Client: The target is the low copy number virion structural protein: MSSGANFASYMVGGRLDPPFMPTKTQPYIVGNRIESRGIGRVESTMQVSHDCELLAVAVGASFYESSDYWNLYVGDKLVCQRIFTKDLPEGMYFTAVIPCPTGTEFRFEFFNEGGRNKDIWVNYQMLQ

The starting binder is: SRRAIVARLERRAADYGRRLDALEEDEEVEAAKVQLGFGKQMIKILERGLDTMEPALFPIMVQFAEQHLDQTEEMLEKLEAERG

Consultant: The structures and binding outcomes here are all computed predictions, not measurements.

Client: The binder's I60, in helix 3, rests against target L127. Is I60E beneficial, detrimental or neutral?

Consultant: Detrimental, by prediction. No reliable bound arrangement emerges, possibly because a charged glutamate is a poor partner for leucine.

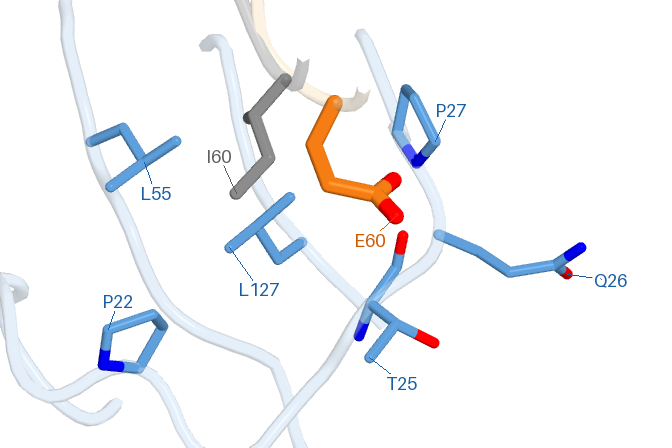
I60E, with the old side chain gray, the new one orange, and target residues including P22, L55 and L127 blue. Each close-up shows one of several predicted models, with close polar atoms joined by dashes; a bond that most other predictions lack is treated as absent in the text.

Client: Binder M42, in helix 2, only grazes target Q125. How does M42D fare against the start?

Consultant: It is predicted to fare better, and becomes the incumbent. D42 also just grazes Q125, so its own contacts don't explain the gain. Elsewhere, binder L57 picks up target M21, and binder H68 switches its hydrogen bond from target Q125 to N123.

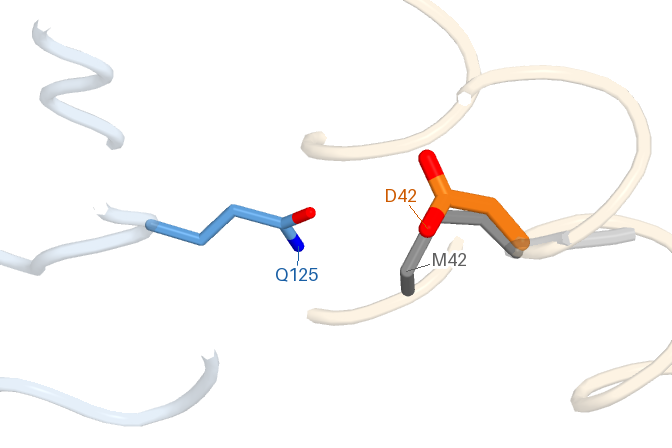
M42D beside target Q125.

Client: Besides that bond, H68 in helix 3 touches target I29 and Q125. Should I expect H68E to boost binding?

Consultant: No, expect a decline. The variant has no dependable pose; perhaps glutamate cannot replace the ring's packing.

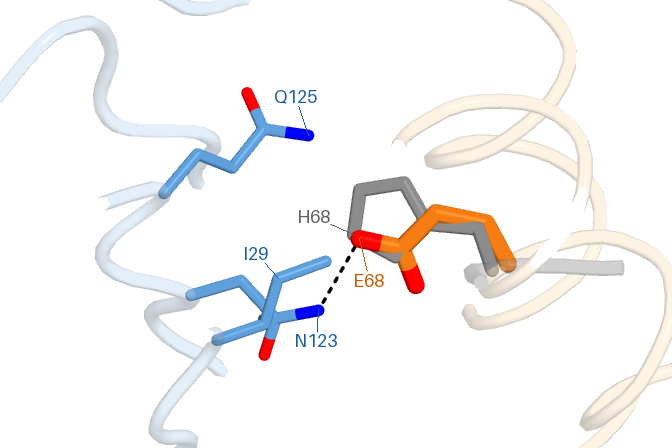
H68E with target I29, N123 and Q125.

Client: In helix 3, F64 nestles among target P27, I29, L55, Q125, M126 and L127, while binder Q67 touches P27 and I29. What does F64S/Q67W do to the interaction?

Consultant: It greatly loosens the predicted interaction, leaving no credible pose. Losing the phenyl ring is a plausible cause, but the bulky tryptophan may contribute.

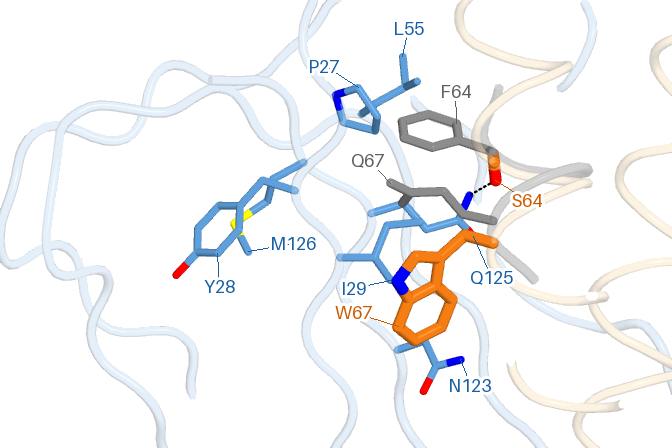
F64S/Q67W with target P27, I29, L55 and Q125.

Client: Is F64Y, in that same largely nonpolar patch, a gain or a loss?

Consultant: A predicted loss. Y64 hydrogen-bonds to the target's M126 backbone but gives up packing against M126 and L127. Binder E30, Q35 and L57 also lose contacts, suggesting that accommodating the hydroxyl shifts the binder.

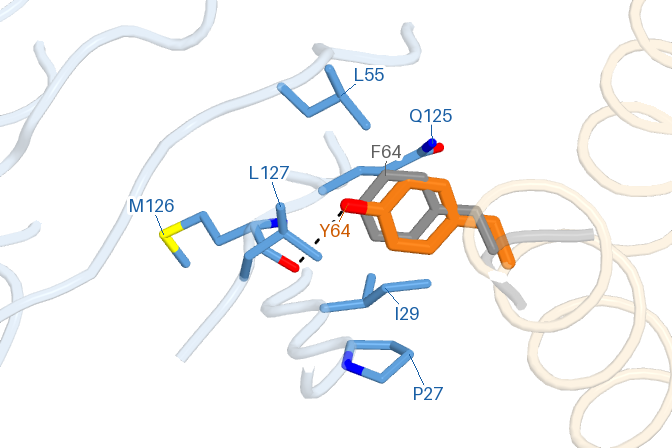
F64Y with target L55, M126 and L127.

Client: Binder D42 has only a glancing contact with target Q125. How would you label D42G?

Consultant: Detrimental, as modelled. G42 merely brushes target Y93. The contacts say little, though glycine's flexibility may destabilize helix 2.

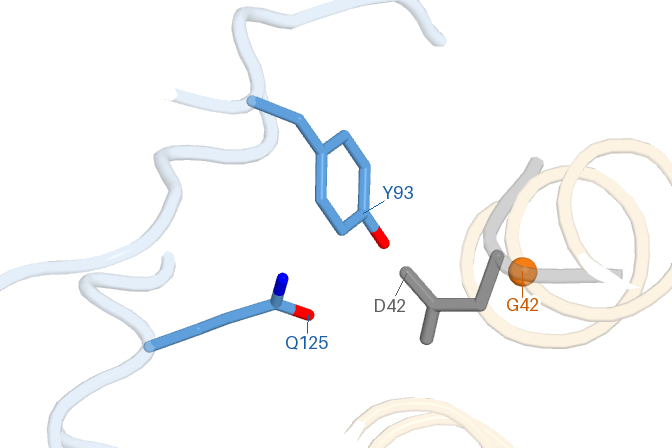
D42G with target Y93 and Q125.

Client: A31 in helix 2 leans on target W121, and binder F64 fills the patch around target L55. How does A31S/F64L compare with the incumbent?

Consultant: It is predicted to fare worse. S31 hydrogen-bonds to W121, while L64 retains only target L55 and Q125, bonding to the latter through its backbone. Binder I60 and H68 lose target L127 and I29, respectively. Leucine may underfill the patch, but neither mutation is isolated.

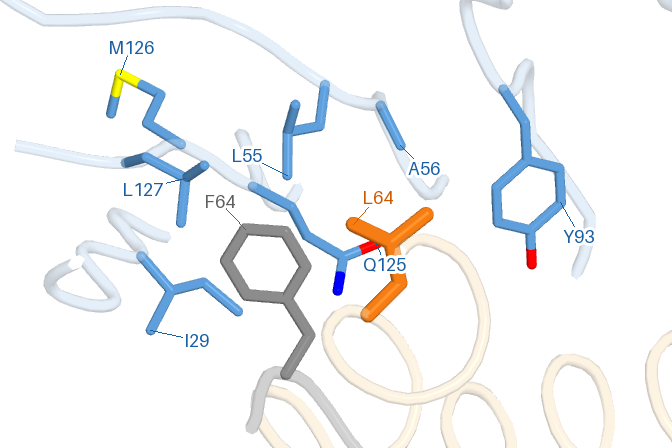
F64L with target I29, L55 and Q125.

Client: M61 in helix 3 lies against target Y93. Should I expect a boost from M61Y?

Consultant: Yes, a large boost is predicted, and Y61 joins D42 in the incumbent. Y61 only skims target L55 and F94, but binder D42 gains a hydrogen bond to target Q125. The ring may act indirectly, helping to seat the helices.

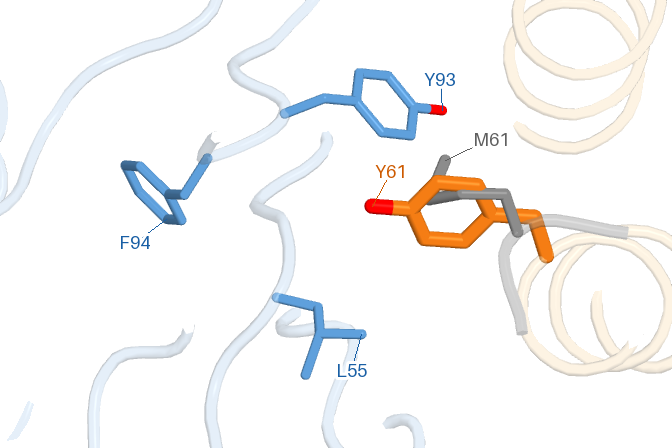
M61Y with target L55, Y93 and F94.

Client: L57 in helix 3 now contacts target M21 and P22. Say what L57V does.

Consultant: It loosens the modelled interaction. V57 keeps no lasting contact, probably because valine is too short to reach that loop. Binder I60 gains target L55, but binder D42 loses the hydrogen bond from its backbone to target Y93.

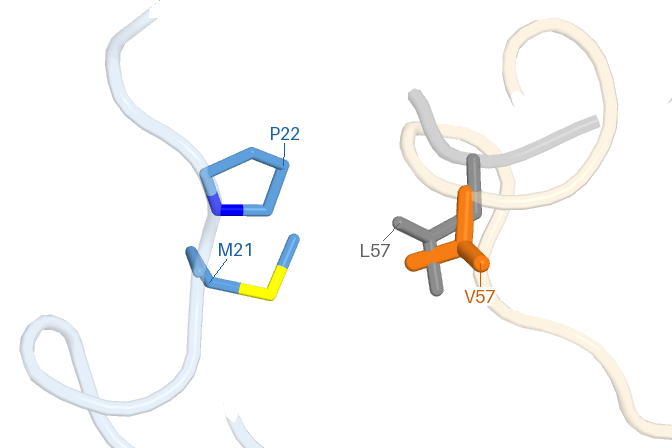
L57V with target M21 and P22.

Client: Binder I60 touches target P22 and L127. Would I60T be a gain or a loss?

Consultant: A loss, by prediction. T60 keeps L127 but not P22, although binder Q67 gains target I29. Together with I60E, this suggests that the position needs a sizeable nonpolar side chain.

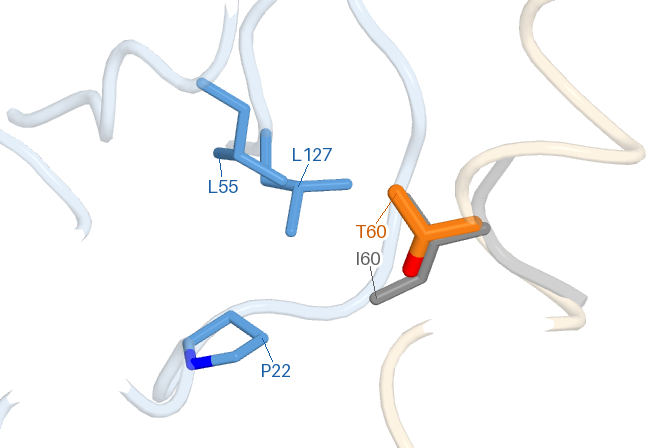
I60T with target P22, L55 and L127.

Client: V34 in helix 2 meets target W121, and binder L57 meets target M21 and P22. Choose a label for V34F/L57F.

Consultant: Strongly detrimental in the predictions. F34 adds target G60, A61 and S62, and F57 adds target L55, T95 and A96. Despite further gains along helix 3, binder Q35 and D42 lose hydrogen bonds to target N123 and Y93. Either ring, or both, may push helix 2 out of position.

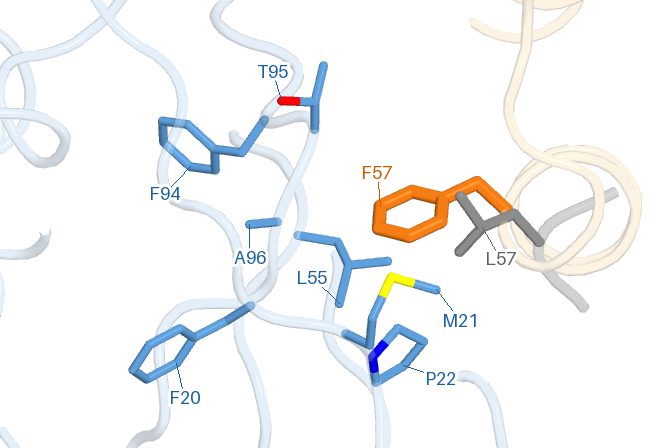
L57F with target M21, P22, L55, T95 and A96.

Client: Q41 in helix 2 touches target P89 and E90, and hydrogen-bonds to P89's backbone. How does Q41L fare?

Consultant: About equally, as computed, so the incumbent stays. L41 sits against target E90 and Y93, and that packing may offset the lost bond.

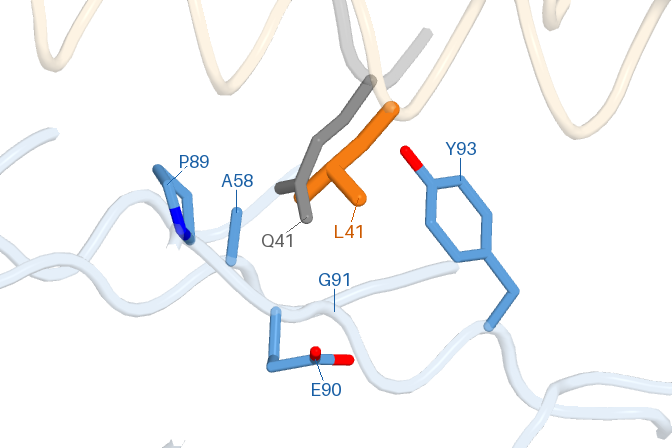
Q41L with target P89, E90 and Y93.

Client: In helix 2, E30 touches target S62 and W121, near the likewise negative D119, while binder I45 rests on target Y93. Should I expect E30I/I45E to boost binding?

Consultant: Yes, a boost is predicted, and both mutations enter the incumbent. I30 keeps S62, while E45 keeps Y93 and hydrogen-bonds to target Y10. Binder V34, Q41 and Q67 gain contacts too. Relief of charge repulsion and the new bond could each help, but their shares are unknown.

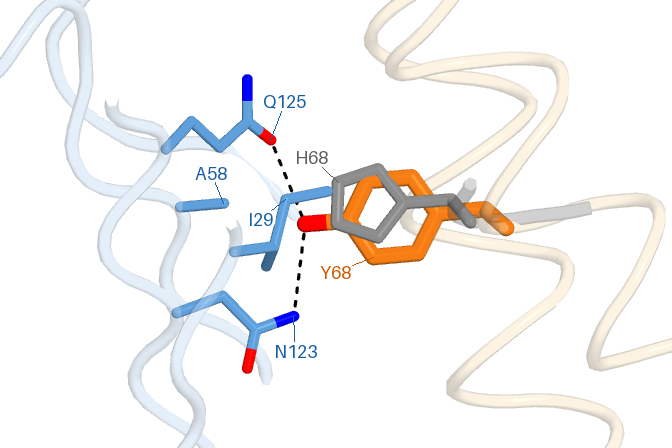
Client: Binder E54, in a loop, touches target M21.

Consultant: One variant comes before E30I/I45E, so the sequence of comparisons needs to be taken from the M42D/M61Y incumbent for it.

Client: There, binder H68 touches target I29 and Q125 and hydrogen-bonds to N123. What does H68Y do?

Consultant: It greatly loosens the predicted interaction and is not kept. Y68 retains those contacts and adds a hydrogen bond to Q125, yet binder A31, Q35 and D42 lose contacts with target W121, N123 and Y93. The longer side chain may lever helix 2 away. The incumbent carried onward is the one with E30I/I45E.

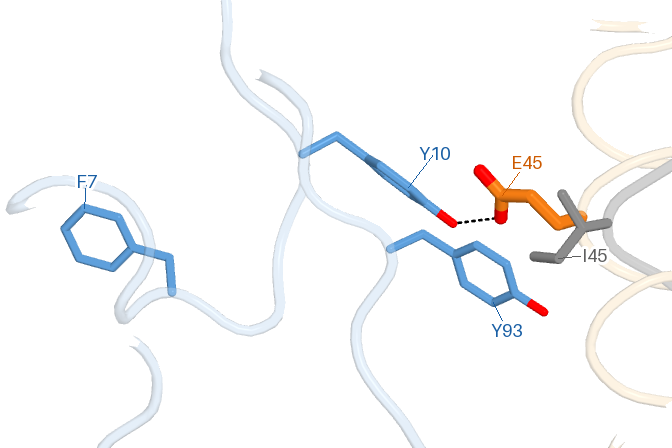
I45E with target F7, Y10 and Y93.

Client: And is E54K, beside target M21, a gain or a loss?

Consultant: A predicted wash, so E54 stays. K54 still touches M21, suggesting that charge matters little here.

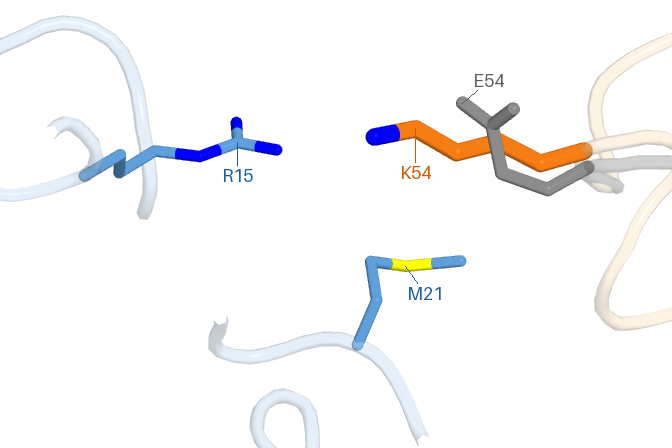
E54K with target R15 and M21.

Client: Binder Q41 touches target P89 and bonds through its backbone to target Y93, while binder D42 hydrogen-bonds to target Y93 and Q125. Which label fits Q41N/D42H?

Consultant: Strongly detrimental, as modelled. N41 makes only faint contacts, whereas H42 keeps the bonds and adds packing. Binder H68's hydrogen bond moves from target N123 to Q125. Asparagine may be too short or histidine too bulky; the pair leaves that open.

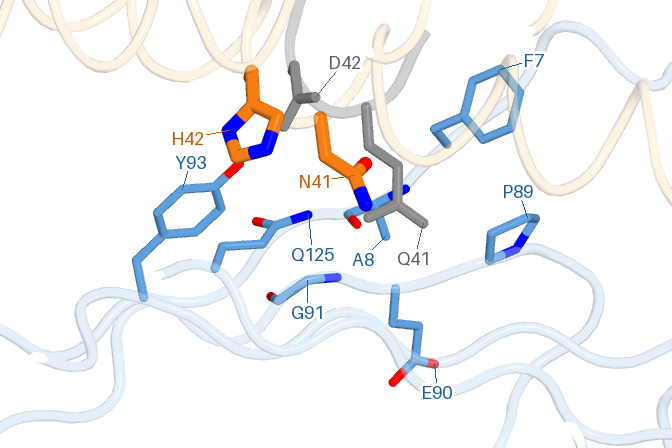
Q41N/D42H with target P89, Y93 and Q125.

Client: The incumbent's H68 still touches target I29 and Q125 and bonds to N123. How does H68S fare?

Consultant: Worse, by prediction. S68 scarcely reaches I29, although binder F64 regains target L127. Serine is probably too small to bridge these strands.

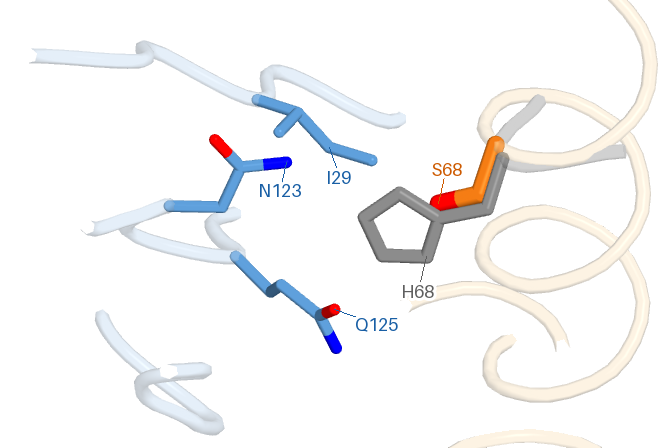
H68S with target I29, N123 and Q125.

Client: Which design ranks best overall?

Consultant: The one carrying E30I/M42D/I45E/M61Y, predicted to be far better than the start: SRRAIVARLERRAADYGRRLDALEEDEEVIAAKVQLGFGKQDIKELERGLDTMEPALFPIYVQFAEQHLDQTEEMLEKLEAERG

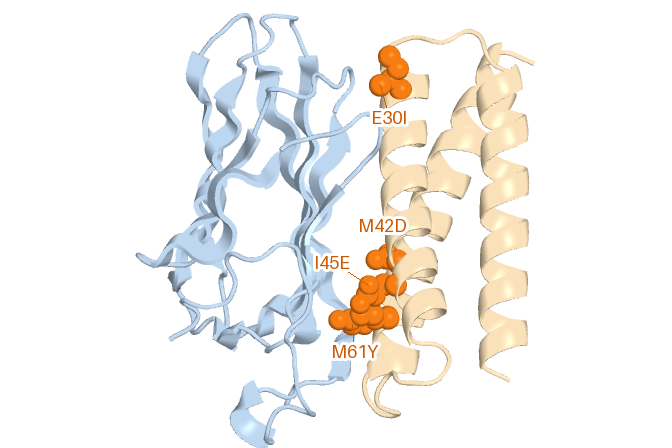
The final complex, with the target pale blue, the binder pale orange and the mutated side chains as orange spheres.

Client: What does this target want from a binder?

Consultant: The predictions favor two helices fitted closely against its strands. On helix 2, F38 covers target A58 to G60, P89, W121 and N123, with the binder's small A31 and V34 beside W121. A polar set follows: D42 bonds to target Y93 and Q125, and E45 to target Y10. E45 is favored together with an uncharged I30 near target D119.

On helix 3, they favor leucine at 57 for the target's M21 loop, isoleucine at 60, tyrosine at 61, phenylalanine at 64 and histidine at 68. Leucine at 41 and lysine at 54 are tolerated. They disfavor polar residues at 60, glycine at 42, and either shrinking or enlarging 64 and 68. Extra contacts are no guarantee: larger rings that gain them while helix 2 loses hydrogen bonds are predicted to bind less well.